Substitutions in a minibinder against a T9SS type A sorting domain

The binder covers a face of beta strands and a protruding, leucine-tipped loop on a T9SS type A sorting domain-containing protein from a Chlorobiota bacterium. All structures and outcomes here come from computational predictions of the interface, not from measurements.

Target sequence: MKQALRILMWLGATVALWASWSSPPQTGSSPPILQPSLQQSDRRTIADSLPRENRIHSIRESNGEYLLVIELATDQMRLDIGVYNLLGKRVATVYQGRAAAGVREYPIPTAGLPNGIYICVVQGNGFRLAQKFALSR

Starting binder, 79 residues: SDEEMERYEEEFKERIKRFYEENGRNPSEEAMREFEKEMHRFRREAMERHYGDEDDEDDEEFRNFLTRFLIEELYDDFQ

Co-folded model of the target and the binder:
């Protein structure tokens, strides 16, 4: 019960955040000019804040090298990025330390890792993100 | 040992695939909970076999998080 509820909420929350934030430039929602947004508050909402979210943009592969691209909403005092195999064993450390808000890129150390599926986990203050990737050489 | 990991990976994916075939895309909370228990046990047994007697119960909550992530991610990958 608790797990199924957490899984559903976790997935839903992530999708919703992406749709409202990281996607807005193209959420596909047309900018309806005469929308019944009759709501004067629309202007305030637009100007009030530009909330950013913590997210993993991508893991890119080029010539057997893997690059993690993330976005941090706030400065992080103890960012931890690791690589785990399907057994949950930590097999590489991508980065540990302070990181400023904004888009960050980190090379993923894959030397010595056998081919297979791995999970890159990004943890910071109040958030944990994961993305799987396949190592194929 | 690479062969052991490859076998584990194949069985891990096969169990997830079978679970969703039997329970549909939106499994009940009870079905999901029972499946997670099975997968935790399966992973722990494989961890023991592959790495020996690991004495790190360093973070069972974290390993549970990874298992849940994989159960959903491997299915929701738009096979």
């Amino acid at each position: 019960m608790k797990q199924a509820l957490r899984i559903l909420m976790w997935l839903g929350a992530t999708v919703a955040l992406w749709a409202s934030w990281s996607s807005p430039p193209q959420t596909g929602s047309s900018p309806p000019i005469l929308q019944p947004s009759l709501q004067q508050s629309d202007r305030r909402t637009i100007a009030d804040s530009l909330p950013r979210e913590n997210r993993i943009h991508s893991i890119r592969e080029s010539n057997g090298e893997y690059l993690l691209v993330i976005e941090l909403a706030t400065d992080q005092m103890r960012l931890d990025i690791g690589v785990y195999n399907l057994l949950g064993k930590r097999v590489a450390t991508v980065y540990q330390g302070r990181a400023a808000a904004g888009v960050r890129e980190y090379p993923i150390p894959t030397a010595g890792l056998p081919n297979g599926i791995y999970i890159c986990v990004v943890q910071g203050n109040g958030f944990r993100l994961a993305q799987k990737f396949a190592l194929s050489r | 040992s690479d062969e052991e990991m490859e076998r584990y990976e194949e069985e891990f994916k096969e169990r997830i695939k079978r679970f969703y075939e039997e329970n549909g895309r939106n499994p009940s909370e009870e079905a999901m909970r029972e499946f997670e228990k099975e997968m935790h046990r399966f992973r722990r047994e494989a961890m023991e076999r592959h790495y020996g007697d690991e004495d790190d119960e360093d973070d069972e909550e974290f390993r549970n998080f990874l298992t849940r992530f994989l159960i959903e991610e491997l299915y929701d990958d738009f096979q």

Binder helices 1 and 2 surround the target's loop at Leu86 and Leu87. Helix 4 lies across the target's strands, between the positive charges of Arg128 and Lys132. Each variant is compared with the parent, the best design so far.

R43W replaces binder Arg43, which packs against target Leu87 from helix 2. The substitution greatly weakens predicted affinity. Tryptophan keeps that contact and hydrogen-bonds to the backbone of target Leu86, but binder Tyr8 loses its hold on Leu86, and binder Leu74 leaves target Lys132. The bulky ring may crowd Tyr8 out.

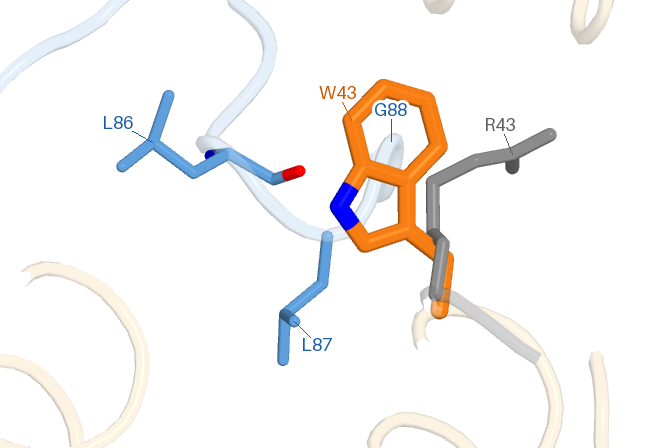
R43W beside target Leu86, Leu87 and Gly88, with the old side chain gray, the new one orange and the target's residues blue. Dashes in these pictures mark polar contacts in a single prediction; only those that persist from model to model count as bonds in the text.

M32L+R33D+M39L changes helix 2 residues that have no steady target contact. This variant is predicted to bind less strongly. The new side chains also stay clear, but binder His50 loses target Leu87 and binder Glu73 loses its salt bridge to target Lys132, suggesting an indirect effect through the binder's fold.

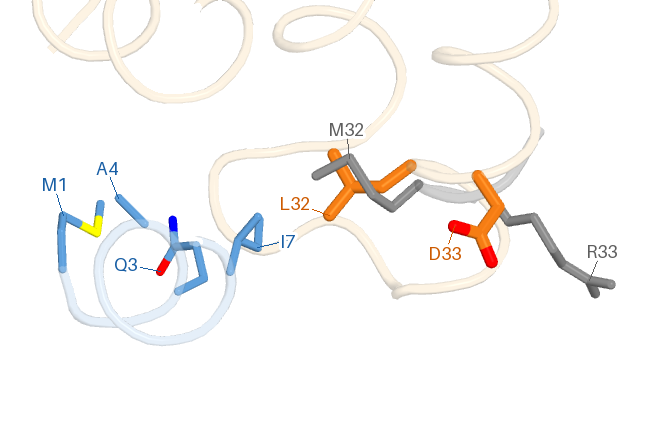
M32L and R33D with target Met1, Gln3, Ala4 and Ile7.

In D2N+E29S+R43Y, binder Asp2 starts against target Pro114 and Arg43 against target Leu87, while Glu29 has no stable partner. The computed binding verdict is strongly unfavorable. Asn2 adds a hydrogen bond to the backbone of target Asn115, and Tyr43 touches both loop leucines, but the binder shifts and its Tyr8 again loses target Leu86. Crowding by a ring at 43 is plausible, though not isolated here.

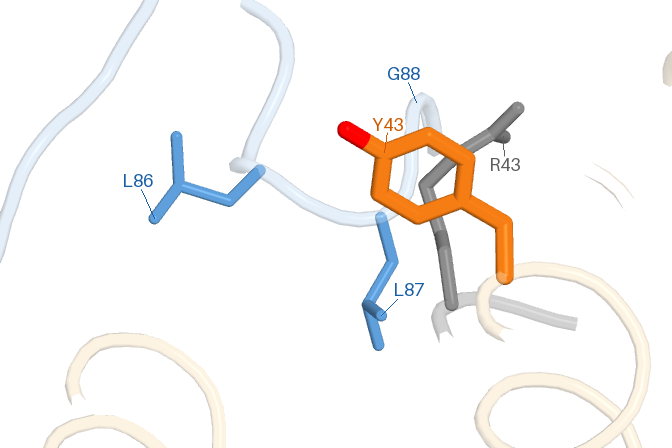
R43Y beside target Leu86, Leu87 and Gly88.

R43H+M47V+F65W replaces binder Arg43 and Met47, both on target Leu87, and Phe65, on target Arg128 and Ala130. Once these are made, the modelled interaction is badly undermined. Trp65 adds target Val121, but His43 only grazes the loop, Val47 misses methionine's contact with target Lys89, and binder Tyr8 loses its hydrogen bond. The shorter side chains may leave the loop poorly covered.

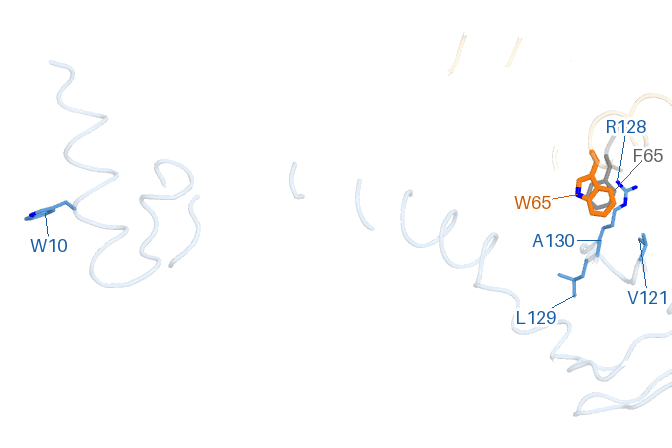
F65W among target Trp10, Val121, Arg128 and Ala130.

E9Y+Y51S+E54W alters binder Glu9, which lies on target Leu86 and Ile117; Tyr51, which hydrogen-bonds to target Asn85 and covers Leu87 and Lys89; and Glu54, which pairs with target Lys89. Predicted affinity falls sharply. None of the replacements holds a contact, and the binder moves. Losing anchors on both sides of the loop is the likely cause.

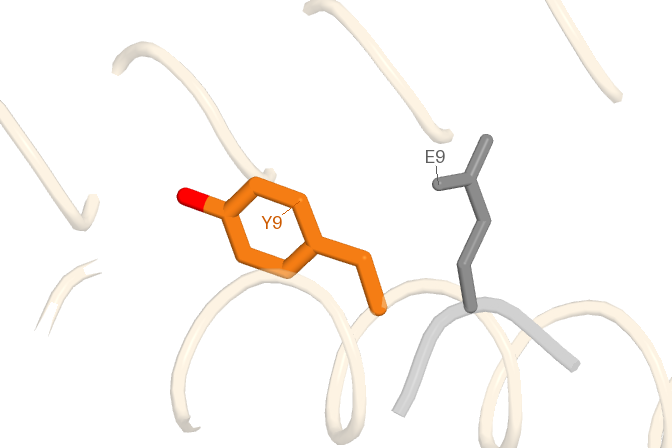
E9Y, with the old binder laid onto the new pose and no target residue near enough to draw.

A46S+F65K+D77E changes binder Ala46, which grazes target Leu87; Phe65, on target Arg128 and Ala130; and Asp77, paired with target Lys132. This variant is expected to bind about as strongly, and the parent stays. Ser46 and Glu77 preserve the old contacts. Lys65 puts a positive charge near target Arg128, which loses its salt bridge to binder Glu61. The small net effect suggests that this edge is forgiving, unless the substitutions offset one another.

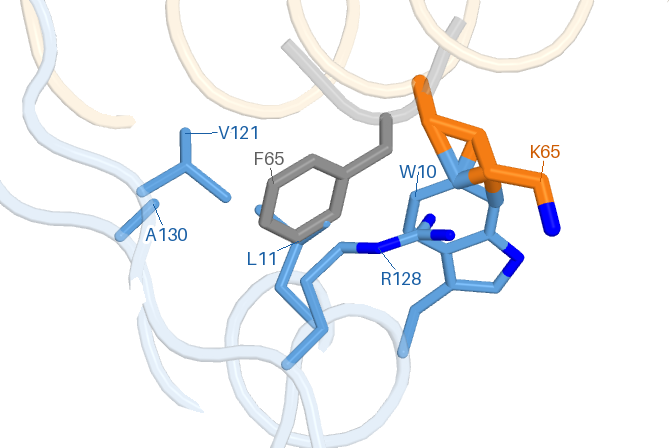
F65K near target Val121, Arg128 and Ala130.

E72W replaces a helix 4 glutamate with no steady target contact. The predicted verdict is favorable, and this variant becomes the parent. Trp72 only brushes target Met1, while binder Leu66 gains contact with target Gly88. Helix 4 may sit more snugly, but these small changes do not fully explain the gain.

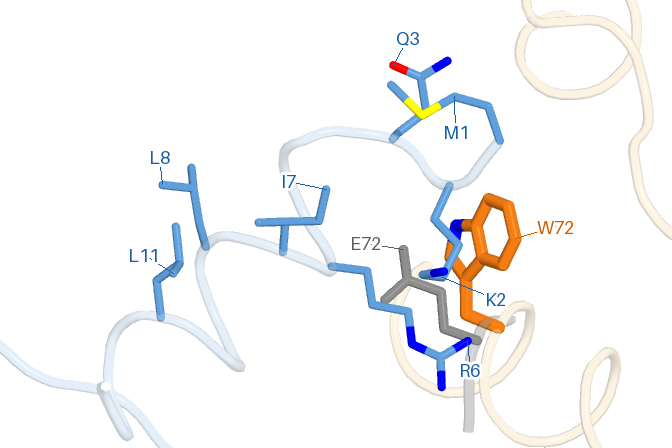
E72W near target Met1, Lys2, Gln3 and Arg6.

M47L replaces binder Met47, which rests on target Leu87 and Lys89. Once it is made, the computed interaction is much weaker. Leucine touches the same residues, yet binder Tyr51 comes off target Leu87. Flexible, unbranched methionine probably fits beside the tyrosine better than branched leucine, or the valine tried earlier.

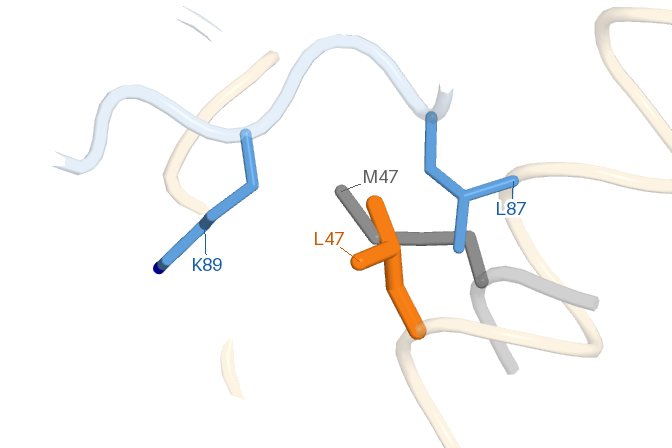
M47L beside target Leu87 and Lys89.

R43K+R68Y+E73Q changes binder Arg43, on target Leu87; Arg68, without a steady contact; and Glu73, on target Lys132. The combination greatly lowers predicted affinity. Lys43 keeps Leu87 and hydrogen-bonds to the backbone of target Leu86, Gln73 still touches Lys132, and Tyr68 stays unengaged, but the binder shifts. Losing arginine's guanidinium group or the negative charge beside Lys132 could each contribute.

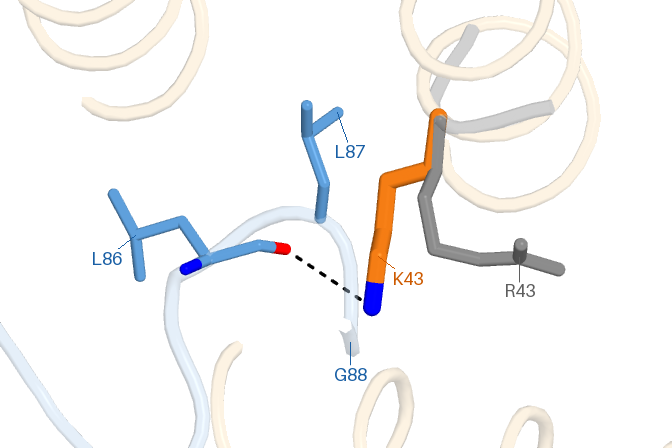
R43K beside target Leu86, Leu87 and Gly88.

L66V+W72E+D77E changes binder Leu66, on target Tyr84, Gly88 and Ile119; Trp72, near target Met1; and Asp77, paired with target Lys132. This variant is predicted to bind far less strongly. Glu77 keeps the salt bridge, but Val66 loses Tyr84 and scarcely reaches the rest, and Glu72 holds no contact. Valine seems too short, although undoing E72W probably costs something too.

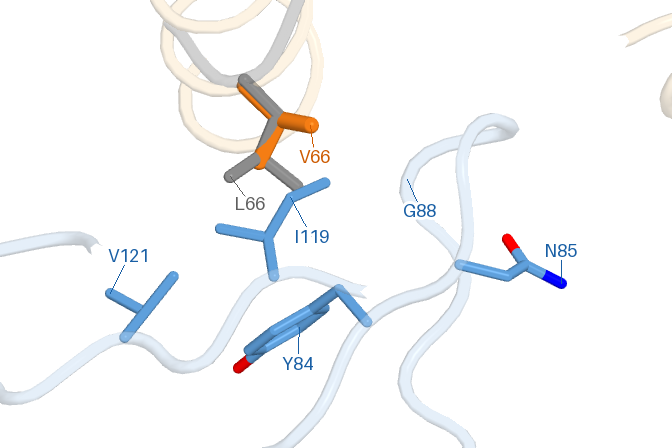
L66V among target Tyr84, Asn85, Gly88 and Ile119.

M32L alone revisits binder Met32, which has no lasting target contact. The computed verdict is unfavorable. Leu32 grazes target Met9, and binder Arg43 gains a hydrogen bond to the backbone of target Leu87. The contacts do not explain the loss, though it agrees with the earlier variant containing M32L.

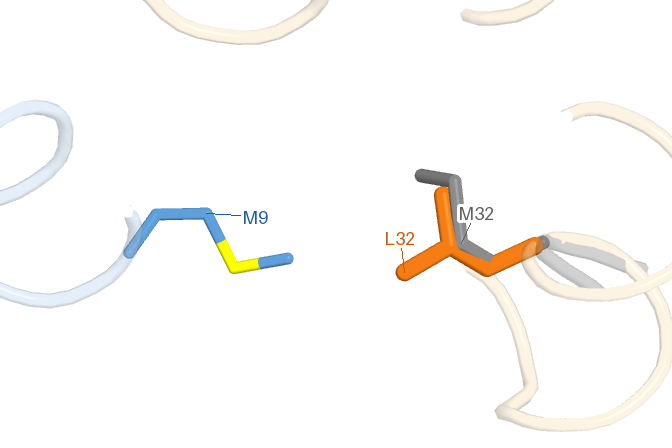
M32L near target Met9, with the old binder laid onto the new pose.

R43E reverses the charge of binder Arg43, which lies against target Leu87. Once it is made, the predicted interaction is severely undermined. The shorter glutamate only skims the loop leucines. Since rings and lysine also appear in much poorer variants, arginine's combination of reach, flexibility and hydrogen-bond donors seems to matter more than charge alone.

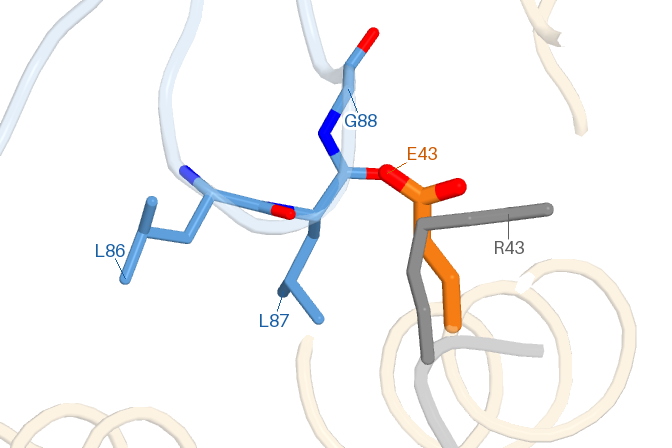
R43E beside target Leu86, Leu87 and Gly88.

D2E+E36M+R68K changes binder Asp2, on target Pro114, along with Glu36 and Arg68, neither steadily in contact. Modelled affinity drops steeply. Glu2 keeps Pro114, and the others remain unengaged. Binder Leu66 loses target Gly88, but that hardly accounts for so large a fall.

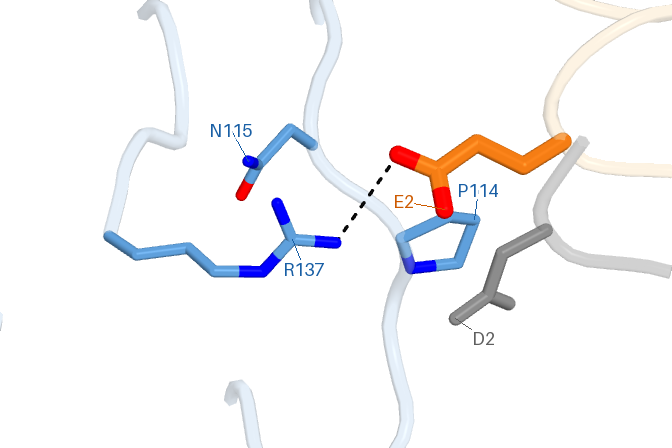
D2E near target Pro114, Asn115 and Arg137.

L66F enlarges binder Leu66, which sits on target Tyr84, Gly88 and Ile119. This variant is expected to bind less strongly. Phenylalanine keeps those partners, but the binder shifts, gaining contacts at target Leu87 and Leu129 while its Glu61 loses the salt bridge to target Arg128. Taken with the valine variant, this suggests a site sized for leucine.

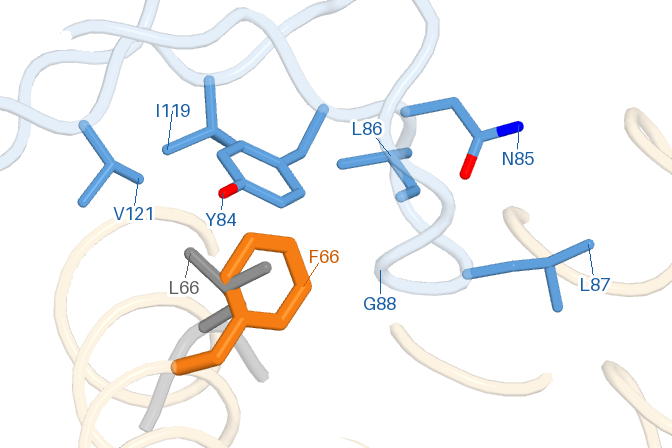
L66F among target Tyr84, Gly88, Ile119 and Val121.

N26E+H40L+L70I changes binder Asn26 in a loop and His40 in helix 2, both without steady contacts, and Leu70, on target Leu86 and Ile119. The predicted verdict is favorable, and all three substitutions pass into the new parent. Ile70 also reaches target Lys132, which binder Phe69 releases, while Glu26 and Leu40 stay off the target. The binder shifts, bringing its Glu9, Phe12 and Leu74 onto target Gly116, Leu86 and Ile117, respectively. Closer packing around the loop may explain the gain, but no single substitution can be credited.

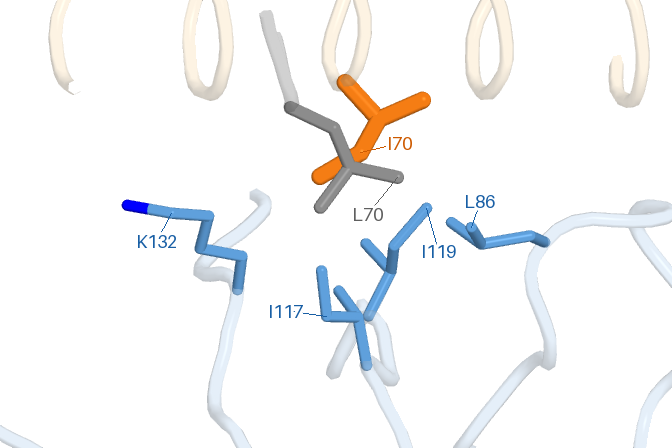
L70I among target Leu86, Ile117, Ile119 and Lys132.

R25L+F69L+E73H changes binder Arg25, a loop residue with no steady contact; Phe69, on target Ile119, Ala130 and Gln131; and Glu73, salt-bridged to target Arg6 and Lys132. Once these are made, the predicted interaction is far poorer. The complex has no reliable arrangement, so the new contacts cannot be read. Removing an aromatic anchor together with a bridging charge may unseat helix 4.

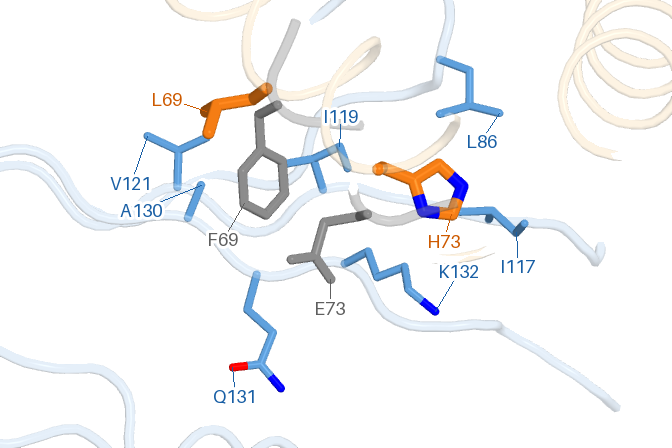
E73H and F69L with target Ile119, Ala130, Gln131 and Lys132.

The best design carries N26E+H40L+L70I+E72W. It is predicted to bind better than the starting design, and its interface is modelled with confidence.

Final binder: SDEEMERYEEEFKERIKRFYEENGREPSEEAMREFEKEMLRFRREAMERHYGDEDDEDDEEFRNFLTRFIIWELYDDFQ

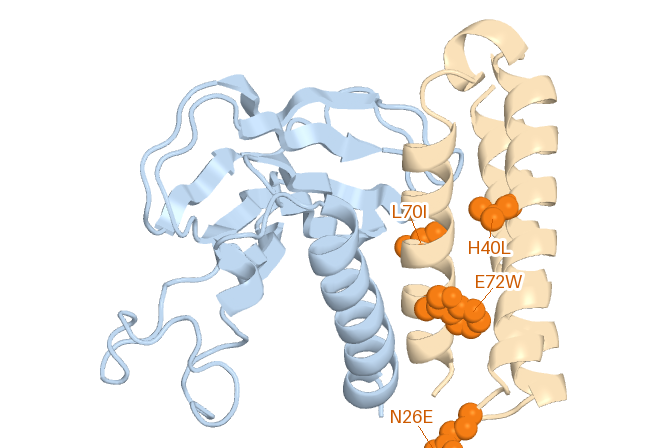
The final complex, with the target pale blue, the binder pale orange and the side chains that differ from the start as orange spheres.

The predictions favor a binder that closely encloses the target's Leu86 and Leu87. That means arginine at binder position 43 and flexible methionine at 47, supported by Tyr8 and Tyr51, whose rings pack on the loop while their hydroxyls can hydrogen-bond to it. Binder Met5, Glu9 and Phe12 complete the enclosure.

Across the target's strands, they favor hydrophobic side chains of matching size: leucine at binder position 66, isoleucine at 70 alongside Glu26 and Leu40, and probably phenylalanine at 69. Acidic residues at binder positions 73 and 77 complement target Lys132 and the nearby Arg6 and Lys2. Tryptophan at 72 is predicted to help despite little direct contact, while position 65 appears more tolerant.

The predictions argue against replacing binder Arg43, branching the side chain at 47, resizing Leu66, or stripping the polar anchors around the target's loop. They also disfavor leucine at binder position 32, so a residue without steady target contacts is not necessarily free to change.